# Design review: an antibody Fv against a MarR-type domain

The most distinctive residue of this site is a glutamate on a target helix, which the starting antibody held in three ways: by aromatic packing, a salt bridge and a hydrogen bond. The target is the HTH marR-type domain-containing protein from Limosilactobacillus. MarR-type domains are best known from bacterial transcription regulators that bind DNA.

Target sequence: MDDEIVELVIRFVHDLRMLSQRHPKYVMYGQGKIIRLLDQHPGVSQRELAELAALKPASLTETIERMERDGLVERQRDQQDRRIIRVKLTTLGQKRSQQLAKEHQRFQQALLNSLSVEEKQTLIQICQKLNTNLQALIERGIQK

Starting design, heavy and light variable domains: VH: EVQLVESGGGLVQPGGSLRLSCAASGFFFSSYFMSWVRQAPGKGLEWVSVIRTSGSTYYADSVKGRFTISRHNSKNTLYLQMNSLRAEDTAVYYCARGPKHFDVWGQGTTVTVSS VL: DIVMTQSPSFLSASVGDRVTITCRASQGINNFLLAWYQQKPGKAPKLLIYAASKLHSGVPSRFSGSGSGTEFTLTISSLQPEDFATYYCQQSYSRSSWTFGQGTKLEIK

Computed backbone of the complex, before any changes:
């Protein structure tokens, strides 16, 4: 049973990632995640954005450079502290964020359509417990 | 149902120490920046400290060197260690979530510094 | 530090009135870094508006925010009984330079 649960979760996450790669419109991974974070947290620095996205700085920099070439974001040095680079959505980036939000909502409805309110609530609680257990393993290591 | 619940407030003498706790539930605590914000009786709000998801910490000048913010992600708990307490530290201390604006707040815990 | 000054400090108004509260920064700030909070006695603050004009989830549409540079406003288009509270603006330009306005207490006339 435990092996089956872990295998099913890994497979689900894997399939979800594959979907996101084929359809980058979904805000769960890649550029969609960055656009969502910039919409939710306007005015963050590039360094703060990397932390929020759980990405290495080099990986975020590559993604931001591509998005800048595509006209979705722009970078500006902070006027009071020029060591800080702030990232913001352009007008095109803001339109893309609105489109992604609509498509994400449709995706969420389709994905979760067969779940009852009680099942959704239980799933949230289960995921929170698993996250807490995983943080403990990260802190202590599995052998201890 | 996202919640933050502070505890550990109380009456303490000047120069004393106190440790506040904030229990988080209903979200992935490890994925959020967390702050302490305080409010002296009859006064406005004052940001105190933040801890980022990286573990980096920052403090208001009024508490730097005396207060230490920390977190235990495996316990969903934020802490504030307060040393060398002064009368002006008397306040309600709130735990708050967010990198730039605070979208979730606890109900606060009261710290009174008085002889 | 950037000083945030609210006006008025006290405001008396009737249910149904349109109310405007002003927040002035001591220097220009990026409007993405400005927020408004509501606080009732004995309760924690609640986020109303972030990025100067974006409504937080669940906040009634009678609340709106505007402004840029050094001057920002919070408007309540038609006061309701539950809107009598203290209101704070906040800037978050850097992690060590977060400041709140002194507050505006809104009371029943």
């Amino acid at each position: 049973m435990d092996d089956e649960i872990v295998e099913l979760v890994i497979r689900f996450v894997h399939d979800l990632r594959m979907l996101s790669q084929r359809h980058p419109k979904y805000v769960m991974y890649g550029q969609g995640k960055i656009i969502r974070l910039l919409d939710q947290h306007p005015g963050v620095s590039q360094r703060e954005l990397a932390e929020l996205a759980a990405l290495k700085p080099a990986s975020l920099t590559e993604t931001i450079e591509r998005m800048e070439r595509d006209g979705l974001v722009e970078r500006q040095r902070d006027q009071q502290d020029r060591r800080i680079i702030r990232v913001k959505l352009t007008t095109l980036g803001q339109k893309r964020s609105q489109q992604l939000a609509k498509e994400h909502q449709r995706f969420q409805q389709a994905l979760l359509n067969s779940l009852s309110v009680e099942e959704k609530q239980t799933l949230i609680q289960i995921c929170q417990k698993l996250n807490t257990n995983l943080q403990a393993l990260i802190e202590r290591g599995i052998q201890k | 149902e996202v919640q933050l619940v502070e505890s550990g407030g109380g009456l303490v003498q000047p120069g004393g120490s106190l440790r506040l706790s904030c229990a988080a539930s209903g979200f992935f605590f490890s994925s959020y920046f967390m702050s302490w914000v305080r409010q002296a009786p009859g006064k406005g709000l004052e940001w105190v400290s933040v801890i980022r998801t990286s573990g980096s910490t920052y403090y208001a000048d009024s508490v730097k060197g005396r207060f230490t913010i920390s977190r235990h992600n495996s316990k969903n708990t934020l802490y504030l260690q307060m040393n060398s307490l002064r009368a002006e530290d008397t306040a309600v201390y709130y735990c708050a979530r967010g990198p730039k604006h605070f979208d979730v707040w606890g109900q606060g815990t009261t710290v009174t510094v008085s002889s | 530090d950037i000083v945030m000054t609210q006006s008025p400090s006290f405001l008396s108004a009737s249910v149904g009135d349109r109310v405007t509260i002003t927040c002035r920064a001591s220097q220009g700030i990026n409007n993405f870094l400005l927020a408004w909070y509501q606080q009732k006695p004995g309760k924690a603050p609640k986020l109303l508006i972030y990025a100067a004009s974006k409504l937080h989830s669940g906040v009634p549409s009678r609340f709106s925010g505007s402004g840029s540079g050094t001057e920002f406003t919070l408007t309540i288009s038609s006061l309701q009984p539950e809107d009598f509270a203290t209101y704070y603006c906040q800037q978050s330009y850097s992690r060590s330079s977060w400041t709140f306005g002194q507050g505006t207490k809104l009371e029943i006339k």

That glutamate is Glu51. Heavy Phe33 packed on it and on Leu52, heavy Arg52 formed the salt bridge, and heavy Ser54 supplied the hydrogen bond. Nearby, heavy Lys100 paired with the target's Glu48. The light chain covered a loop around Pro42 and Gly43, with light Lys54 in a salt bridge to Asp39. At the far edge, heavy CDR1 and framework residues met a helix running from Cys127 to Glu139.

Antibody residues are numbered sequentially along each chain. The structures are models, and whether each change helped or hurt binding was also computed, with no measurement to confirm it. Each variant was compared with the best design so far, which at the outset was the starting design.

## 1. Light Phe32→Ile

This variant changed one CDR-L1 residue, and its predicted binding was reduced, so the best design so far stayed as it was. Phe32 had packed on the target's Pro42 and Lys88. Ile32 kept Pro42 and reached Gly43 but no longer met Lys88. The smaller side chain's loss of that contact may explain the result, even though heavy Pro99 and Lys100 gained packing on Val44 and Gly43.

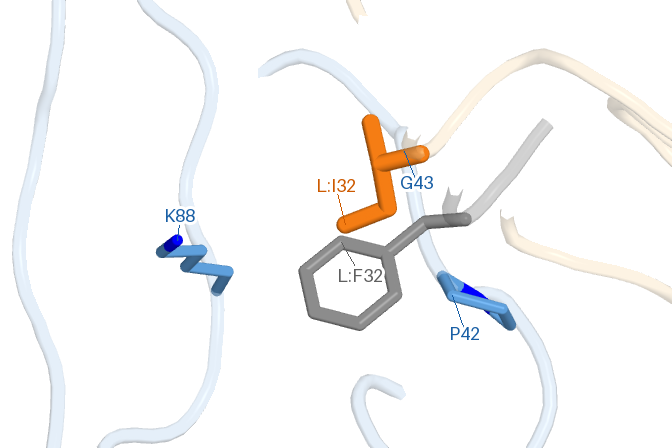
Close-up of light Phe32→Ile with target residues Pro42, Gly43 and Lys88; the old side chain is gray, the new one orange and the target's residues blue. Dashes in these pictures mark polar contacts in a single prediction; the text goes by what most predictions agree on, which may be fewer bonds.

## 2. Heavy Phe33→Gln + heavy Pro99→Gln

With these two mutations, in CDR-H1 and CDR-H3, computed binding went down by a large margin, and the variant was dropped. Phe33 had packed on Glu51 and Leu52, and Pro99 on His41. The model did not place either glutamine reliably, so the new contacts are unknown. Swapping two nonpolar side chains for polar ones probably cost packing, but the pair cannot show which loss mattered more.

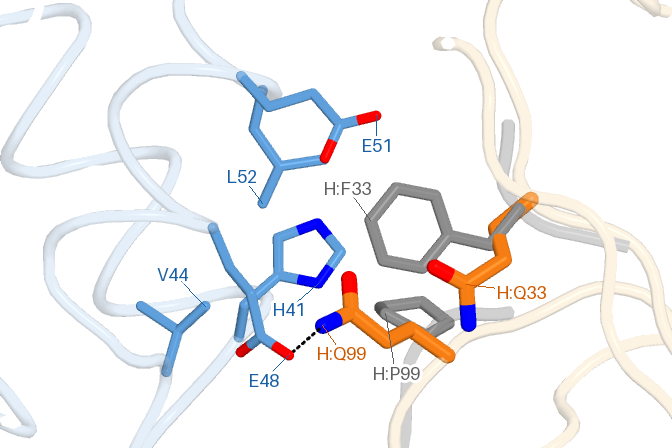
Close-up of heavy Phe33→Gln and heavy Pro99→Gln with target residues His41, Val44, Glu48, Glu51 and Leu52.

## 3. Heavy Arg52→Tyr + light Tyr50→Glu

This variant was expected to be a weaker binder, and the best design so far was kept. In CDR-H2, Arg52 had packed on Glu48 and Glu51 and formed a salt bridge with Glu51, despite lying near the like-charged Arg47. Light Tyr50, a framework residue beside CDR-L2, had packed on Pro42. The new positions were uncertain. Tyrosine carries no charge to replace arginine's salt bridge, a likely part of the cost, though light Glu50 may have contributed too.

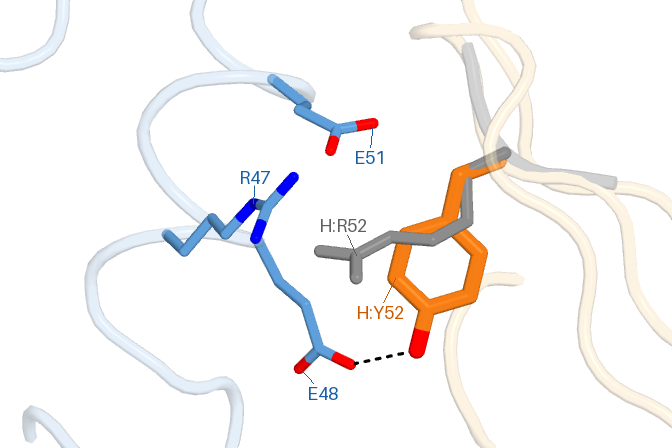
Close-up of heavy Arg52→Tyr with target residues Arg47, Glu48 and Glu51.

## 4. Heavy Phe27→Tyr + heavy Arg52→Lys

The modelled interaction got weaker with this pair, which was not carried forward. Phe27, in CDR-H1, had only grazed the target's Gln128, whereas Arg52 held Glu51 as described above. Lysine keeps the positive charge, so charge alone does not account for the drop. Its different size and shape may have suited the two glutamates less well, but the new pose was unreliable and the mutations were not separated.

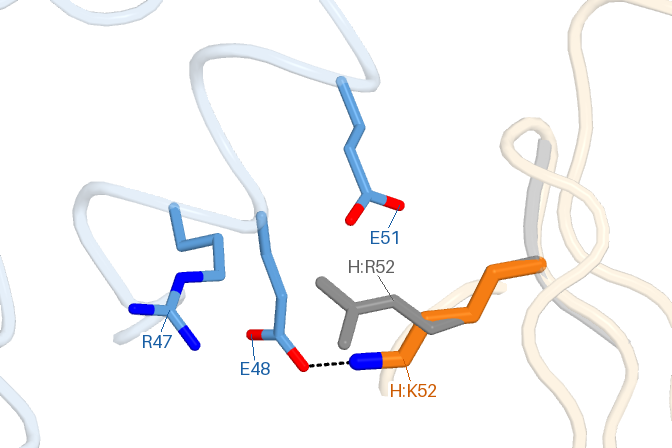
Close-up of heavy Arg52→Lys with target residues Arg47, Glu48 and Glu51.

## 5. Heavy Phe27→Leu

Predicted binding was essentially unchanged by this single mutation, and the best design so far remained in place. Leu27, like Phe27 before it, made only marginal contact with Gln128. Elsewhere, light Tyr93 gained a hydrogen bond to Gln80, without a predicted benefit. With so little contact at stake, one nonpolar side chain probably served as well as the other.

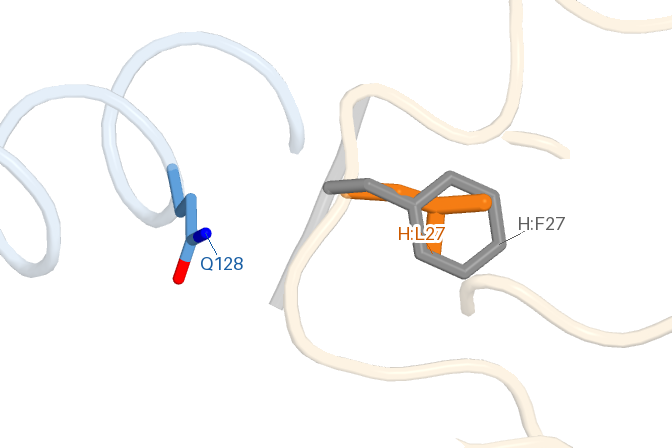
Close-up of heavy Phe27→Leu with target residue Gln128.

## 6. Light Arg95→Tyr

Here too, a single mutation left computed binding about level, and it was not adopted. Arg95, in CDR-L3, had touched Glu48 only lightly; Tyr95 had an equally slight contact with Arg47. The arginine's positive charge had formed no salt bridge, which may be why losing it cost little.

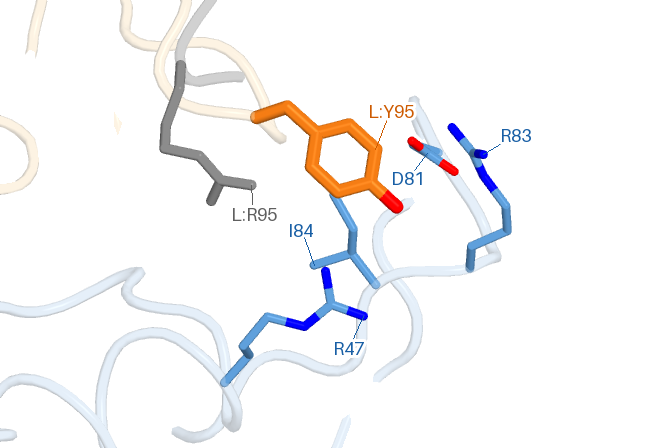
Close-up of light Arg95→Tyr, the old binder laid onto the new pose, with target residues Arg47, Asp81, Arg83 and Ile84.

## 7. Heavy Phe28→Gly + heavy Ser54→Lys

Predicted binding was reduced for this variant, leaving the best design so far as it was. Phe28, in CDR-H1, had packed on Cys127, Gln128 and Asn131; Ser54, in CDR-H2, had packed on Glu51 and hydrogen-bonded to it. The replacements had no dependable pose. Glycine has no side chain with which to replace phenylalanine's packing, a plausible cause, but the effect of Lys54 was not isolated.

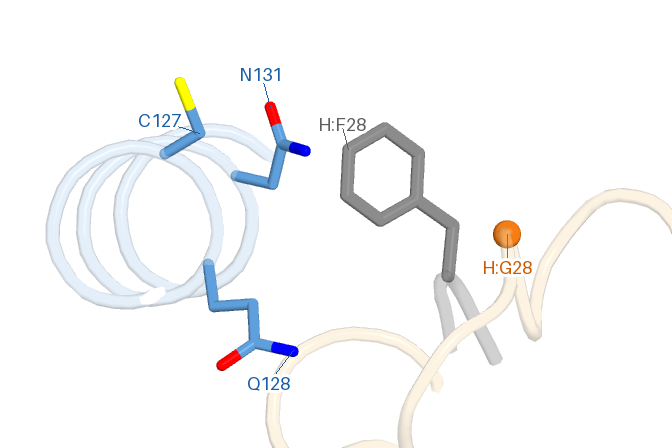
Close-up of heavy Phe28→Gly with target residues Cys127, Gln128 and Asn131.

## 8. Heavy Phe33→Val + light Lys54→Asp

This variant, too, was expected to be a weaker binder, and it was set aside. Phe33 had packed on Glu51 and Leu52, while light Lys54, in CDR-L2, had formed a salt bridge with the target's Asp39. The new side chains were not placed with confidence. Aspartate cannot make that salt bridge with another acid, which probably hurt, but the smaller valine may have contributed as well.

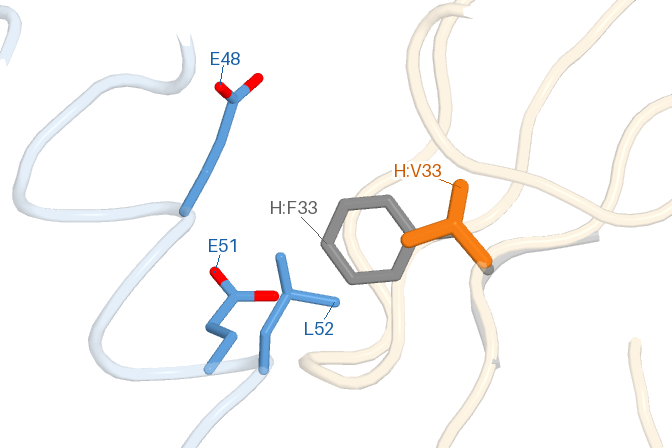
Close-up of heavy Phe33→Val, the variant laid onto the earlier design's pose, with target residues Glu48, Glu51 and Leu52.

## 9. Heavy Phe27→Tyr + heavy Phe33→Leu

The modelled interaction got much weaker with these two CDR-H1 mutations, and the best design so far stood. Phe27 had little contact to lose, while Phe33 packed on Glu51 and Leu52. Leucine is nonpolar but lacks an aromatic ring, which may be what this spot missed. The variant's pose was uncertain, and Tyr27 could have added to the loss.

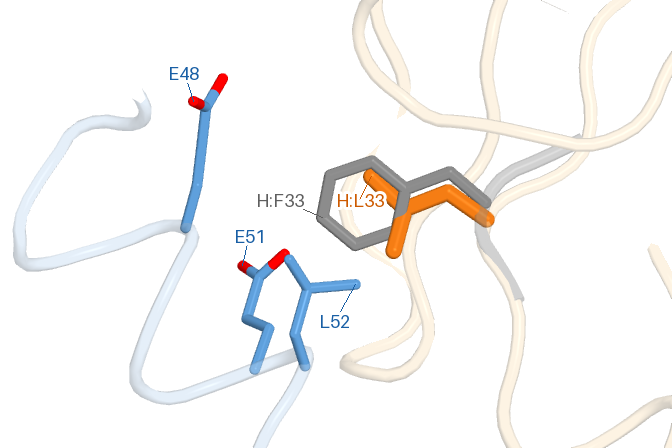
Close-up of heavy Phe33→Leu with target residues Glu48, Glu51 and Leu52.

## 10. Light Tyr50→Phe + light Arg95→Asp

Computed binding went up with this pair, and the variant became the best design so far. Phe50 still packed on Pro42, as Tyr50 had. Asp95 sat near the like-charged Glu48, which would not be expected to help. Heavy Pro99 also gained packing on Leu52. That extra nonpolar contact may have contributed, but the contacts do not settle which mutation brought the gain.

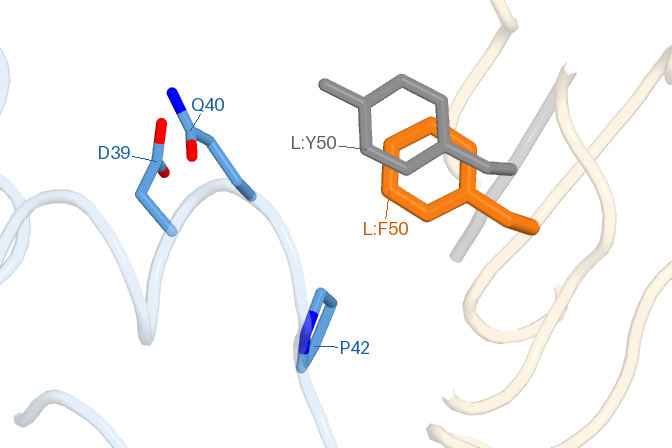
Close-up of light Tyr50→Phe with target residues Asp39, Gln40 and Pro42.

## 11. Heavy Ser30→His + light Phe32→Glu

Predicted binding was improved again, and both mutations were carried forward. His30, in CDR-H1, packed on Gln135 just as Ser30 had. Light Glu32 kept Pro42 and Lys88 but gave up the Gly43 contact Phe32 had in this design, while light Ile2 gained packing on Gln80. A negative charge beside Lys88 is a reasonable explanation, though the histidine's share is unknown.

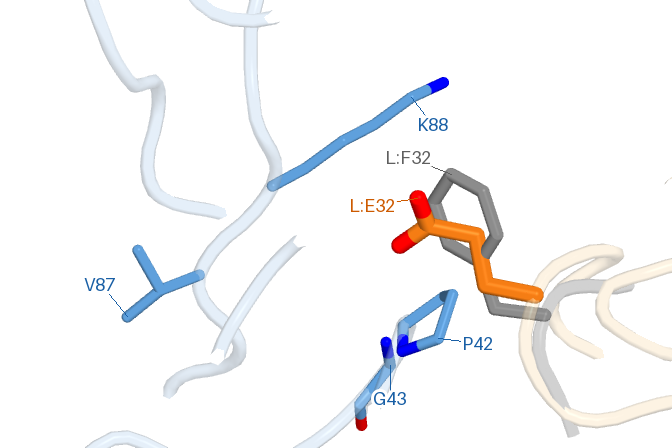
Close-up of light Phe32→Glu with target residues Pro42, Gly43, Val87 and Lys88.

## 12. Heavy Tyr58→Phe + light Tyr93→Phe

This variant came out about even in predicted binding, so the best design so far did not change. Heavy Tyr58, in CDR-H2, had barely met Arg47, and Phe58 made no steady contact. Light Phe93, in CDR-L3, packed on Gln80 as Tyr93 had. Heavy Arg52 was also no longer close to Arg47. Both mutations removed only a hydroxyl, which probably mattered little here.

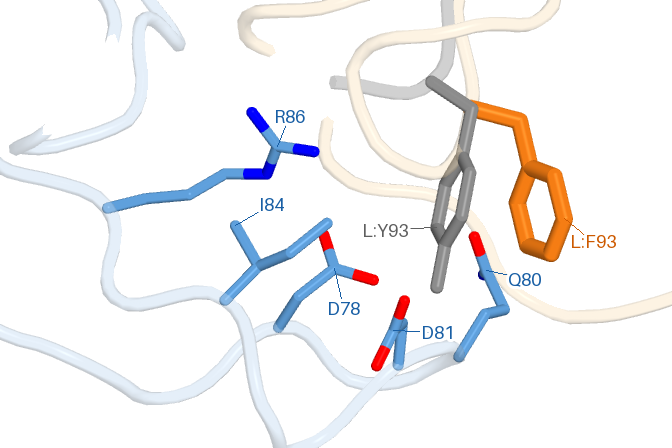
Close-up of light Tyr93→Phe with target residues Asp78, Gln80, Asp81, Ile84 and Arg86.

## 13. Heavy Pro99→Ser + light Gln27→Arg

Predicted binding was again roughly unchanged, and neither mutation was kept. Pro99 had packed on His41, Val44 and Leu52, whereas Ser99 had no steady contact. Light Arg27, in CDR-L1, touched Gln80 as slightly as Gln27 had, and light Leu33 lost its packing on Arg86. These losses would suggest a penalty; the contacts do not explain why none was predicted.

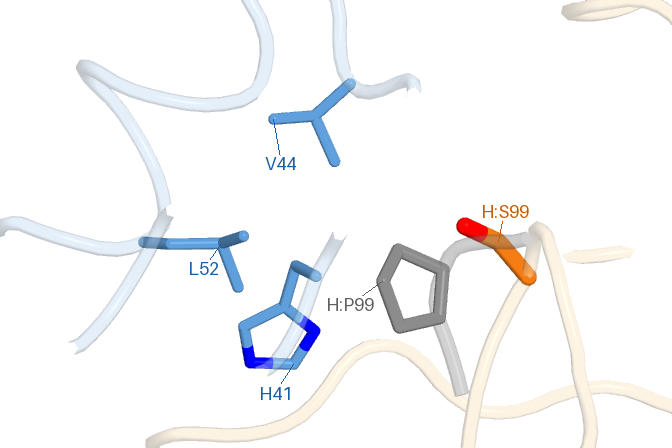
Close-up of heavy Pro99→Ser with target residues His41, Val44 and Leu52.

## 14. Heavy Phe33→Asp + heavy Ser54→Gly

Computed binding went down sharply for this variant, and the best design so far was retained. Phe33 had by then packed on Glu48, Glu51 and Leu52, and Ser54 still hydrogen-bonded to Glu51. The new pose was unreliable, but an aspartate near two glutamates would probably be repelled. Losing the serine side chain may have added to the cost.

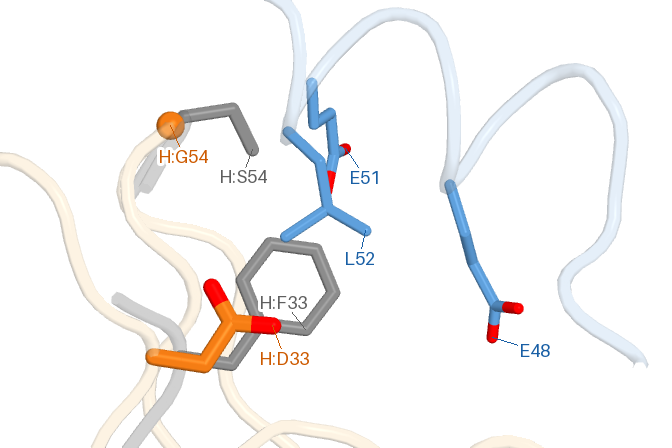
Close-up of heavy Phe33→Asp and heavy Ser54→Gly with target residues Glu48, Glu51 and Leu52.

## 15. Light Ser94→Gly

This single CDR-L3 mutation was expected to give a stronger binder, and it became the best design so far. Ser94 had only brushed Ile84 and Arg86. Gly94 made hydrogen bonds through its backbone to Asp78 and Arg86. Glycine's small size may have allowed that closer approach, and here the gain belongs to one mutation.

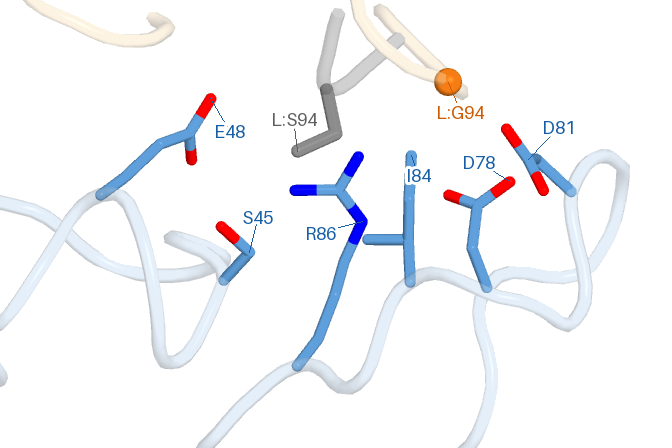
Close-up of light Ser94→Gly with target residues Ser45, Glu48, Asp78, Asp81, Ile84 and Arg86.

## The final design

The last variant was the best overall, with predicted binding much improved over the starting design. It carried heavy Ser30→His and light Phe32→Glu, Tyr50→Phe, Ser94→Gly and Arg95→Asp.

Final design, heavy and light variable domains: VH: EVQLVESGGGLVQPGGSLRLSCAASGFFFHSYFMSWVRQAPGKGLEWVSVIRTSGSTYYADSVKGRFTISRHNSKNTLYLQMNSLRAEDTAVYYCARGPKHFDVWGQGTTVTVSS VL: DIVMTQSPSFLSASVGDRVTITCRASQGINNELLAWYQQKPGKAPKLLIFAASKLHSGVPSRFSGSGSGTEFTLTISSLQPEDFATYYCQQSYGDSSWTFGQGTKLEIK

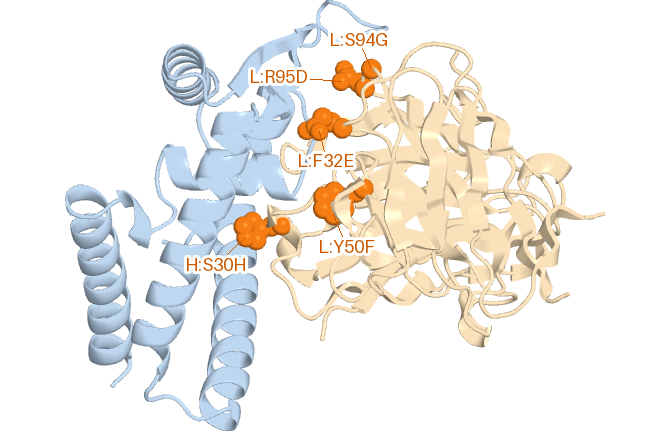
The whole final complex, with the target pale blue, the binder pale orange and the side chains that differ from the start shown as orange spheres.

## What this target wants from a binder

The predictions favored a heavy chain centered on Glu48, Glu51 and Leu52. Heavy 33 appeared to want phenylalanine: glutamine, valine, leucine and aspartate all appeared in weaker variants, though always beside a second mutation. Heavy 52 seemed to want arginine, which paired with both glutamates in the final model; tyrosine and lysine fared worse, again in pairs. Serine at heavy 54 and phenylalanine at heavy 28 are best kept, with the same caution.

On the light chain, position 50 suited an aromatic residue against Pro42, and position 54 a lysine facing Asp39. Glutamate at position 32, near Lys88, came with a predicted gain, while isoleucine alone did not suit it. Glycine at position 94 has the clearest support, having been tested by itself.

Heavy 27 tolerated leucine, and light 95 tolerated tyrosine. Aspartate at light 95 arrived in an improved pair, but its closeness to Glu48 and Asp81 leaves its own value in doubt. Heavy 99 is also unsettled: serine was neutral in one pair, while glutamine was part of a much weaker one. Above all, the predictions advise against placing an acid beside Glu48 and Glu51 at heavy 33, or trading away the aromatic ring there.